# Mutating a minibinder against a Panacea domain protein

The target is a bacterial antitoxin SocA-like Panacea domain-containing protein.

Target sequence: MTARPIQIAEYILSECKKRWPEQAVSTMKLQKLLYYAQAWSLVWDSTELFEEDFQAWANGPVLPELYQMHRGRYKVDDQWAAAHREASGFPPFIPSTEQGETLDSVIEFYGPRSAQWLSDLTHKEQPWIEARRDCGPLERSNEVITKDSMYEYYDSLA

Starting binder sequence: MRRFSSEEAEEIYESLKRLQRVLERFEEAARESGDDEAAFDAFIRILIPLMVLQMEIKRLIRRSRQ

Predicted structure:
Amino acid sequence: MTARPIQIAEYILSECKKRWPEQAVSTMKLQKLLYYAQAWSLVWDSTELFEEDFQAWANGPVLPELYQMHRGRYKVDDQWAAAHREASGFPPFIPSTEQGETLDSVIEFYGPRSAQWLSDLTHKEQPWIEARRDCGPLERSNEVITKDSMYEYYDSLA
Amino acid sequence: MRRFSSEEAEEIYESLKRLQRVLERFEEAARESGDDEAAFDAFIRILIPLMVLQMEIKRLIRRSRQ
Repeated sequence: MTARPIQIAEYILSECKKRWPEQAVSTMKLQKLLYYAQAWSLVWDSTELFEEDFQAWANGPVLPELYQMHRGRYKVDDQWAAAHREASGFPPFIPSTEQGETLDSVIEFYGPRSAQWLSDLTHKEQPWIEARRDCGPLERSNEVITKDSMYEYYDSLA
Repeated sequence: MRRFSSEEAEEIYESLKRLQRVLERFEEAARESGDDEAAFDAFIRILIPLMVLQMEIKRLIRRSRQ
């Protein structure tokens, strides 16, 4: 059974707090960390973490349903994510050994970066570029970044 | 096909982390000089392959312990 984005978000935010207790995580950064977590799960674990797809918004990949959950906030933490998870009736995410290794690598390598740095990175990568192919730079778009597009690009890097 | 010992792989991983930290300081210095876009473009051409290599080495280390 695949998880929900809020379950993965709680795990990521908890791990970020352990590593960098003095740093708050912005909503924009959380979205990007979830993006890279899904991307590398598809490549290294041959499975998705969650079924929901990212959309190619102007500032990078975004999960719209998660956006609605953090709307009006600039910063989030694991307590915020736990509250939303509990309200939705989902259990905590418990990674398999392989999922744990993948998430640890994603958090270690992407987690120290600013939200803006991560957003700029996604703008240089094919999944976002392809989904935006018919858009101006600031044009709003709800185009889906498909799992196949993500797999193809990030697998080519590995 | 060449195989790494767990100790060799960890030494390589730590060396790559040190290189990454040097590159990060270099990027920060370049941004402070006011050429953020060019510095970012040049930096990601080096950093992203380095980060992927680090992640692959870390996974190799884990598998060698099983």

All structures and binding effects here are predictions from computer models of the interface, not measurements.

## Trial 1: aspartate 41 to glutamate, leucine 47 to isoleucine, arginine 62 to glutamate

The starting binder is the first working design. Its Asp41 and Arg62 form salt bridges with target Lys124 and Glu101, and Leu47 rests against target Trp117. What happens when all three change?

Result: Predicted affinity is essentially unchanged, and the working design stays. Glu41 only grazes target Lys124, Ile47 leaves Trp117, and Glu62 faces the like charge of Glu101. The original contacts appear dispensable here.

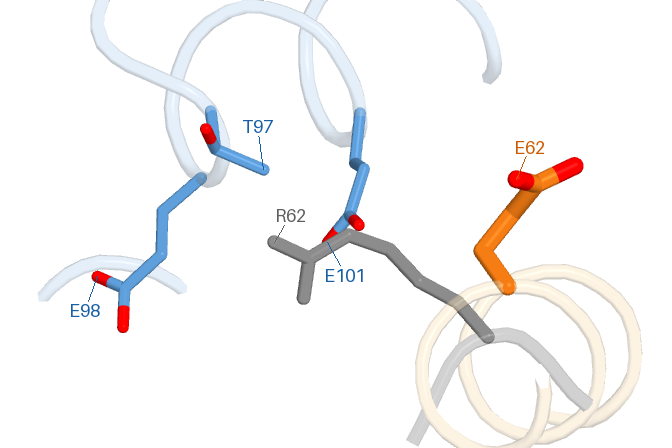
Arginine 62 to glutamate near target Thr97, Glu98 and Glu101, with the old side chain gray, the new one orange and target residues blue. The close-ups each come from a single predicted structure, whose polar contacts are dashed; the text counts only contacts that most of the models share.

## Trial 2: glutamate 27 to arginine

Binder Glu27 hydrogen-bonds to target Trp117. What does reversing its charge do?

Result: The mutation is predicted to impair binding and is dropped. The hydrogen bond disappears, and Arg27 lies near target Arg113, which probably repels it.

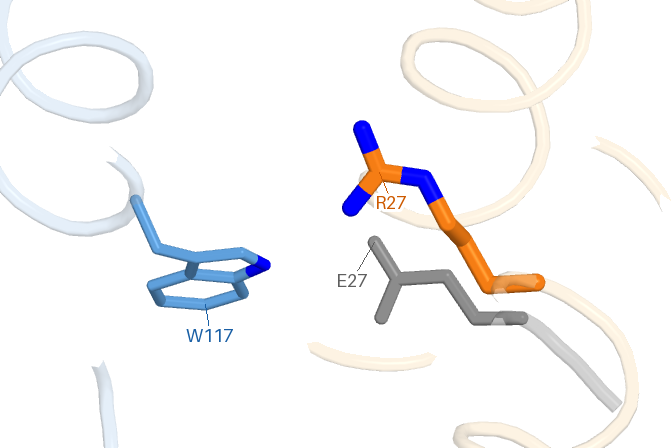
Glutamate 27 to arginine, with target Trp117.

## Trial 3: glutamine 20 to glutamate, phenylalanine 40 to arginine, glutamine 54 to isoleucine

Binder Gln20 brushes target Phe109 and Arg113, Phe40 lies against target Trp117, Asp120, Leu121 and Lys124, and Gln54 touches target Phe109. How do the replacements compare?

Result: The calculation shows no clear preference, so none is kept. Arg40 retains its neighbors and gains a salt bridge to target Asp120, while Ile54 still meets Phe109. Glu20 approaches negatively charged target Glu108, so gains and costs may cancel.

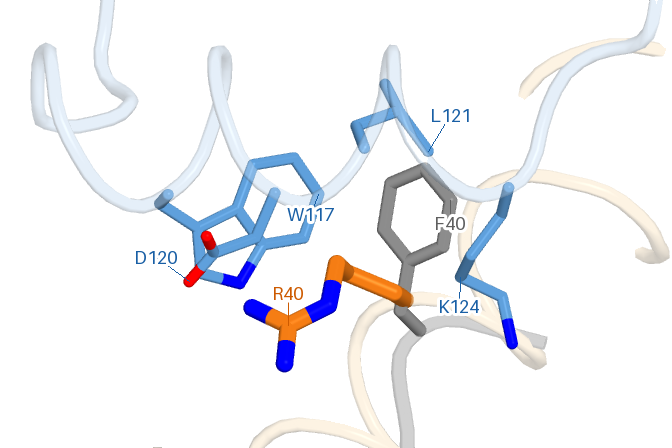
Phenylalanine 40 to arginine, with the old binder overlaid on the new pose, beside target Trp117, Asp120, Leu121 and Lys124.

## Trial 4: methionine 51 to phenylalanine

Binder Met51, on the second helix, contacts target Phe109 and Tyr110. How does a ring fare in its place?

Result: Predicted affinity increases, and this becomes the working design. Phe51 keeps those partners and also reaches target Trp40, Trp44 and Ser105. A broad, rigid ring likely fills this aromatic pocket better than a slender chain.

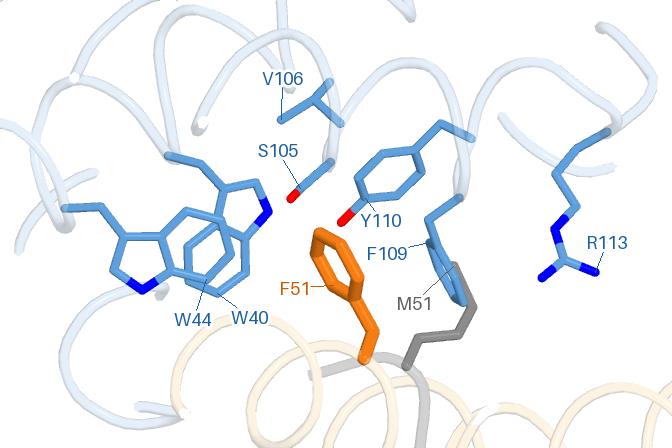
Methionine 51 to phenylalanine among target Trp40, Trp44, Ser105, Phe109 and Tyr110.

## Trial 5: glutamine 54 to lysine, glutamate 56 to histidine

Binder Gln54 now has no stable partner, and Glu56 only skims target Trp44. Does changing them matter?

Result: The pair is favored by the calculation and carried forward. Neither new side chain holds a steady contact, though binder Glu27 replaces Glu24 as the salt-bridge partner of target Arg113. The contacts leave the gain unexplained, but added positive charge may suit the acidic target surface nearby.

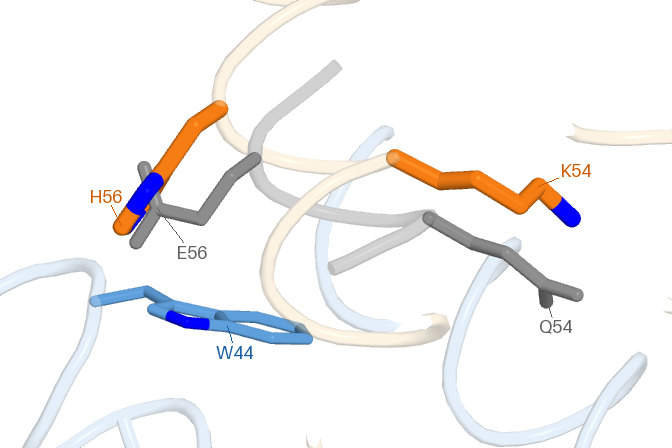
Glutamate 56 to histidine and glutamine 54 to lysine, with target Trp44.

## Trial 6: glutamate 27 to lysine, phenylalanine 40 to leucine, leucine 47 to arginine

Binder Glu27 pairs with target Arg113, Phe40 covers the patch around target Leu121, and Leu47 now leans on target Phe109. What follows from two added positive charges and a smaller hydrophobe?

Result: Predicted affinity decreases, and the set is discarded. Leu40 and Arg47 keep the same neighbors, but Lys27 loses the salt bridge. That loss plausibly contributes, although no mutation is isolated.

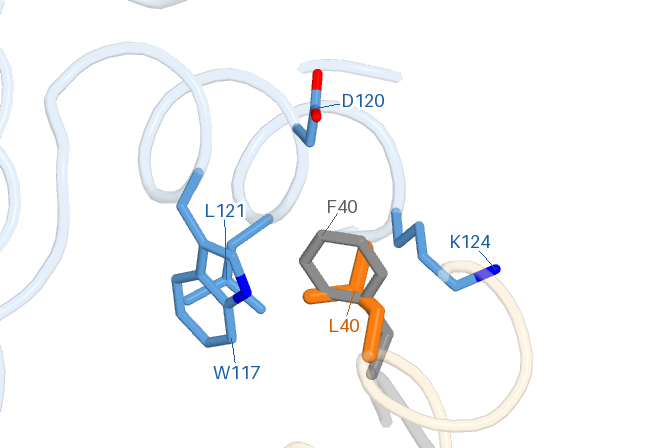
Phenylalanine 40 to leucine beside target Trp117, Asp120, Leu121 and Lys124.

## Trial 7: leucine 47 to phenylalanine, methionine 55 to tryptophan, arginine 63 to glutamine

Binder Leu47 touches target Phe109, Met55 meets target Trp44 and Glu101, and Arg63 pairs with target Glu98. How do larger rings and a neutral amide fare?

Result: The calculation disfavors them, leaving the working design unchanged. Phe47 gains no partner, Trp55 keeps only target Trp44, and Gln63 loses the salt bridge. The extra bulk apparently adds no useful packing.

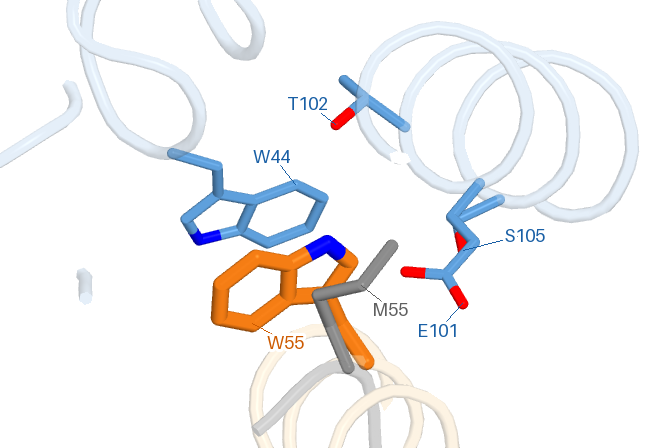
Methionine 55 to tryptophan near target Trp44, Glu101, Thr102 and Ser105.

## Trial 8: isoleucine 48 to glycine, valine 52 to alanine

Binder Ile48 sits against target Trp40, Phe109 and Leu157, and Val52 against target Trp40 and Ala158. What does shrinking both do?

Result: Predicted affinity falls sharply, and neither is kept. Gly48 scarcely reaches target Leu157, and Ala52 retains only Ala158. The pair probably leaves a hydrophobic gap, and glycine may also destabilize the helix.

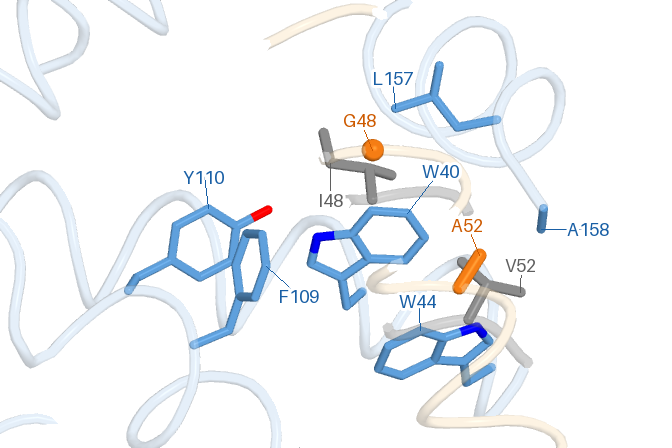
Valine 52 to alanine and isoleucine 48 to glycine, with target Trp40, Phe109, Leu157 and Ala158.

## Trial 9: phenylalanine 51 to methionine, arginine 59 to glutamine

Binder Phe51 occupies the aromatic pocket. Arg59 forms salt bridges with target Asp45 and Glu101 and hydrogen bonds to Thr102 and nearby backbone. What if both are replaced?

Result: This is predicted to impair binding and is set aside. Met51 loses target Ser105, Val106 and Tyr110, while Gln59 finds no lasting partner. Both may contribute, and trial 4 already favored the ring.

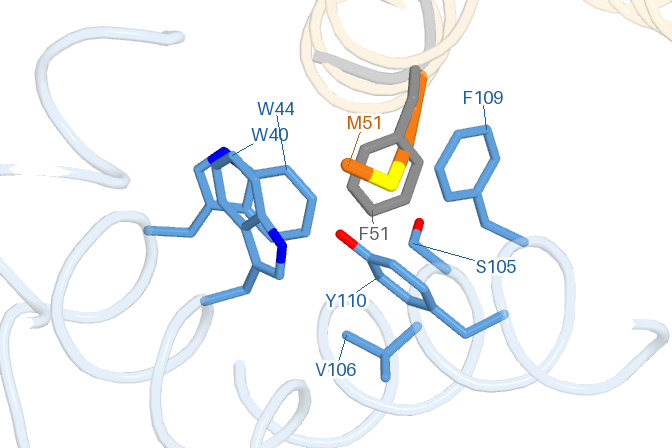
Phenylalanine 51 to methionine among target Trp40, Trp44, Ser105, Val106, Phe109 and Tyr110.

## Trial 10: phenylalanine 40 to tyrosine, isoleucine 48 to valine, arginine 59 to asparagine

Binder Phe40 lies beside target Asp120, Ile48 reaches target Trp40, and Arg59 engages the acidic patch around target Glu101. How do an added hydroxyl and two shorter side chains compare?

Result: The combination is disfavored by the calculation and dropped. Tyr40 hydrogen-bonds to target Asp120 and the Trp117 backbone, but Val48 loses target Trp40 and Asn59 disengages. The losses seem to outweigh the new bonds.

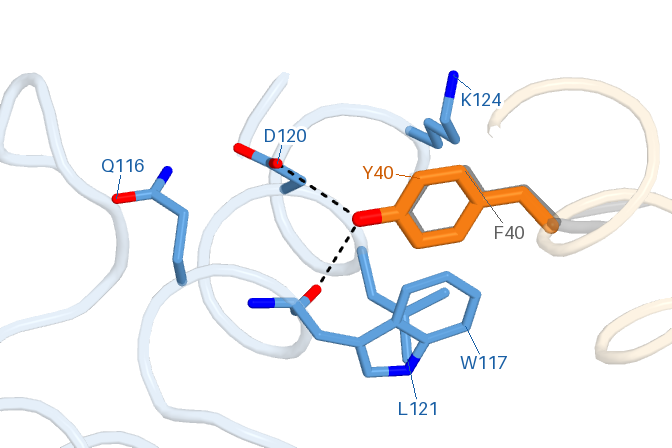
Phenylalanine 40 to tyrosine beside target Trp117, Asp120, Leu121 and Lys124.

## Trial 11: phenylalanine 51 to tryptophan, lysine 58 to leucine, arginine 59 to histidine

Binder Phe51 fills the pocket, Lys58 lightly touches target Glu101, Asp104 and Ser105, and Arg59 holds its polar network. What does this exchange bring?

Result: Predicted affinity stays about level, so the working design stands. Trp51 keeps the pocket contacts and hydrogen-bonds to target Ser105, Leu58 has no steady partner, and His59 rests on target Trp44. These new contacts may offset the lost network.

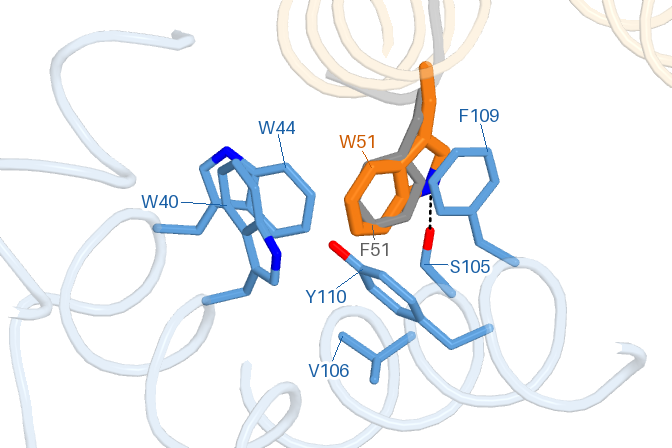
Phenylalanine 51 to tryptophan among target Trp40, Trp44, Ser105, Val106, Phe109 and Tyr110.

## Trial 12: leucine 19 to arginine, isoleucine 44 to valine, methionine 55 to histidine

Binder Leu19 has no regular target contact, Ile44 touches target Leu121, and Met55 meets target Trp44 and Glu101. How does this trio fare?

Result: It is predicted to improve binding and enters the working design. Arg19 has no steady partner and Val44 grazes target Leu157. His55 keeps its neighbors, adds target Thr102 and hydrogen-bonds to Ser105. A compact polar ring plausibly suits this partly polar site, though the three mutations share the credit.

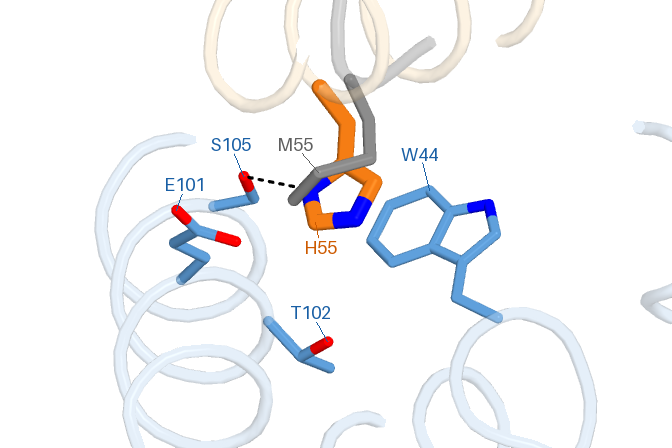
Methionine 55 to histidine near target Trp44, Glu101, Thr102 and Ser105.

## Trial 13: histidine 55 to phenylalanine

Binder His55 lies against target Trp44 and hydrogen-bonds to Ser105. What does a nonpolar ring do here?

Result: Predicted affinity decreases, so His55 stays. Phe55 still touches target Trp44, Glu101 and Thr102 but loses Ser105, and binder Lys58 lets go of target Glu101 and Ser105. This suggests that histidine's small size and hydrogen bonding matter beyond its being a ring.

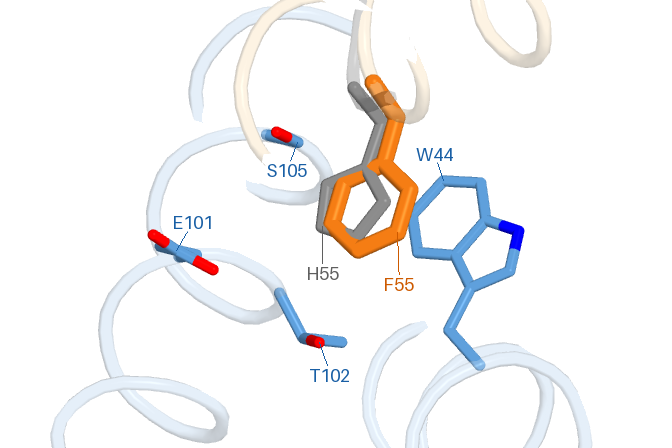
Histidine 55 to phenylalanine near target Trp44, Glu101, Thr102 and Ser105.

## Trial 14: phenylalanine 43 to leucine

Binder Phe43 contacts target Phe109, Trp117 and Leu121. How does a branched aliphatic side chain compare?

Result: The calculation rates them about equally, and Phe43 remains. Leu43 loses target Phe109 but keeps Trp117 and Leu121, so a nonaromatic hydrophobe seems sufficient.

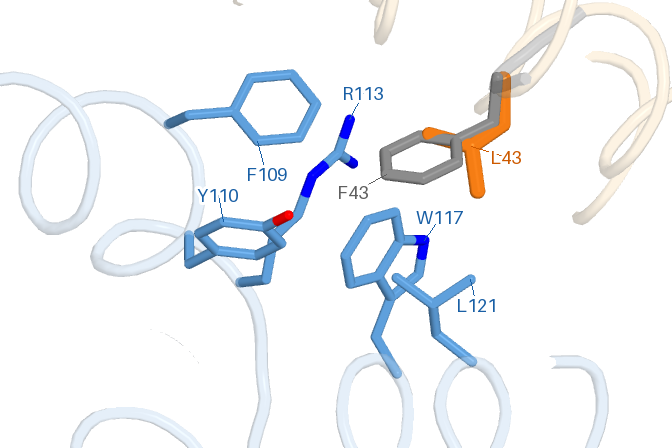
Phenylalanine 43 to leucine beside target Phe109, Trp117 and Leu121.

## Trial 15: leucine 47 to tryptophan, phenylalanine 51 to tryptophan, valine 52 to isoleucine

Binder Leu47 touches target Phe109, Phe51 sits in the pocket, and Val52 meets target Trp40 and Ala158. What happens when all three grow?

Result: The set is strongly disfavored by the calculation and discarded. Trp47 reaches target Arg113 and Ile52 adds Leu157, but Trp51 loses Val106, and binder His55 and Lys58 shed contacts. Since Trp51 was tolerated in trial 11, combined crowding is a plausible cause.

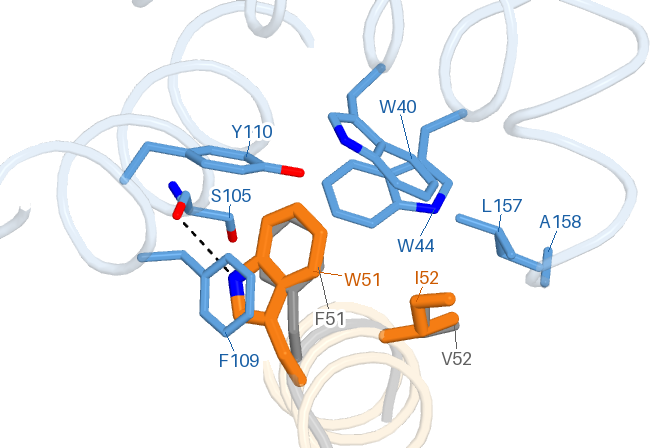
Phenylalanine 51 to tryptophan and valine 52 to isoleucine, with target Trp40, Trp44, Phe109, Leu157 and Ala158.

## Trial 16: leucine 47 to lysine

Binder Leu47 rests against target Phe109. How does a long, charged side chain fare there?

Result: This is predicted to impair binding severely, and Leu47 is retained. Lys47 still touches target Phe109 but brings its charge close to Arg113. Repulsion and the cost of partly burying a charge are likely causes.

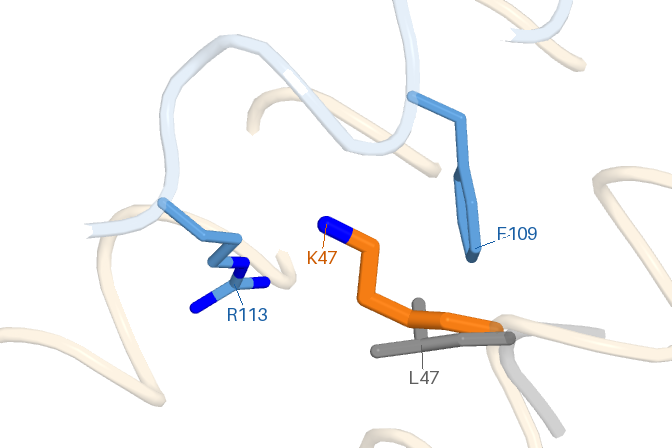
Leucine 47 to lysine beside target Phe109 and Arg113.

## Trial 17: alanine 9 to leucine, glutamate 28 to aspartate, arginine 31 to tyrosine

On the binder's first helix, Ala9 and Glu28 lack steady target partners, while Arg31 lies against target Trp117. What do these mutations change?

Result: Predicted affinity increases, and all three join the working design. Leu9 makes no lasting contact, Asp28 forms a salt bridge with target Arg113, and Tyr31 packs against Trp117 and hydrogen-bonds to Asp120. Better charge matching and the new bond may both help, though neither is isolated.

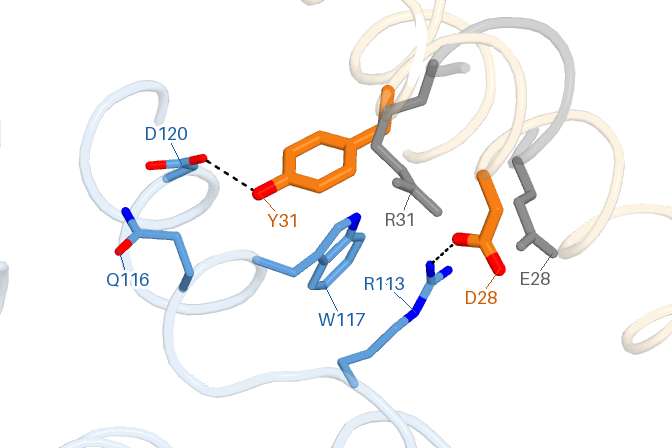
Arginine 31 to tyrosine and glutamate 28 to aspartate, with target Arg113, Trp117 and Asp120.

## Trial 18: phenylalanine 4 to leucine, glutamate 37 to glutamine, phenylalanine 43 to leucine

Binder Phe4 and Glu37 have no stable target contacts, and Phe43 meets target Phe109, Trp117 and Leu121. Does replacing them make a difference?

Result: Predicted binding hardly changes, and none is adopted. Leu4 and Gln37 remain unengaged, while Leu43 keeps the same partners, again suggesting that either hydrophobe serves.

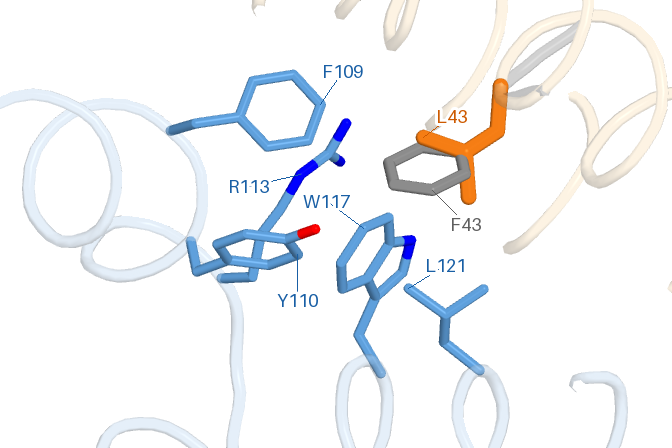
Phenylalanine 43 to leucine, with target Phe109, Trp117 and Leu121.

## Trial 19: glutamine 20 to phenylalanine

Binder Gln20 now hydrogen-bonds to target Glu108 and touches Phe109. What does an aromatic ring do here?

Result: Predicted affinity drops steeply, so Gln20 stays. Phe20 still meets target Phe109 but cannot make the hydrogen bond. Glu20 was tolerated in trial 3, so a bulky nonpolar ring at this polar edge may matter more than that bond alone.

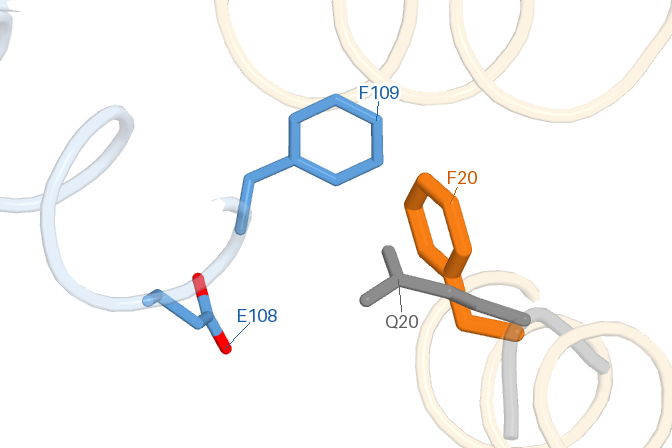
Glutamine 20 to phenylalanine beside target Glu108 and Phe109.

## The resulting design

The best design is the one from trial 17, which carries the mutations of trials 4, 5, 12 and 17. It is predicted to bind far better than the starting binder, with a confidently modelled interface.

Final binder sequence: MRRFSSEELEEIYESLKRRQRVLERFEDAAYESGDDEAAFDAFVRILIPLFVLKHHIKRLIRRSRQ

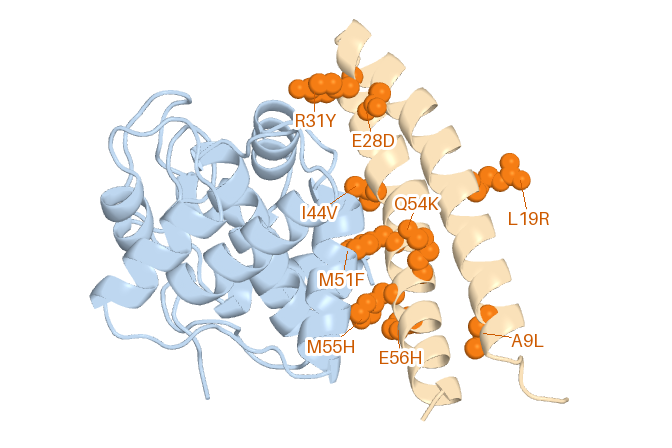
The whole final complex, with the target pale blue, the binder pale orange and side chains that differ from the start as orange spheres.

## What this target wants from a binder

The predictions favor a fitted hydrophobic center. Binder Phe51 fills the pocket lined by target Trp40, Trp44, Phe109 and Tyr110, flanked by medium-sized aliphatic residues at 47, 48 and 52. Binder position 43 accepts phenylalanine or leucine, while Phe40 covers target Leu121 and Lys124.

Around that center, they favor matched polar groups. Binder His55 hydrogen-bonds to target Ser105, and binder Lys54, Lys58 and Arg59 meet the acidic surface of target Asp45, Glu101, Asp104 and Glu108, although Lys58 and Arg59 could be replaced alongside Trp51. On the first helix, acidic residues at 27 and 28 face target Arg113, Tyr31 engages target Trp117 and Asp120, and Gln20 bonds to target Glu108.

The predictions disfavor positive charge at binder positions 27 and 47, phenylalanine at 20 or 55, shrinking 48 and 52 together, and enlarging 47, 51 and 52 at once.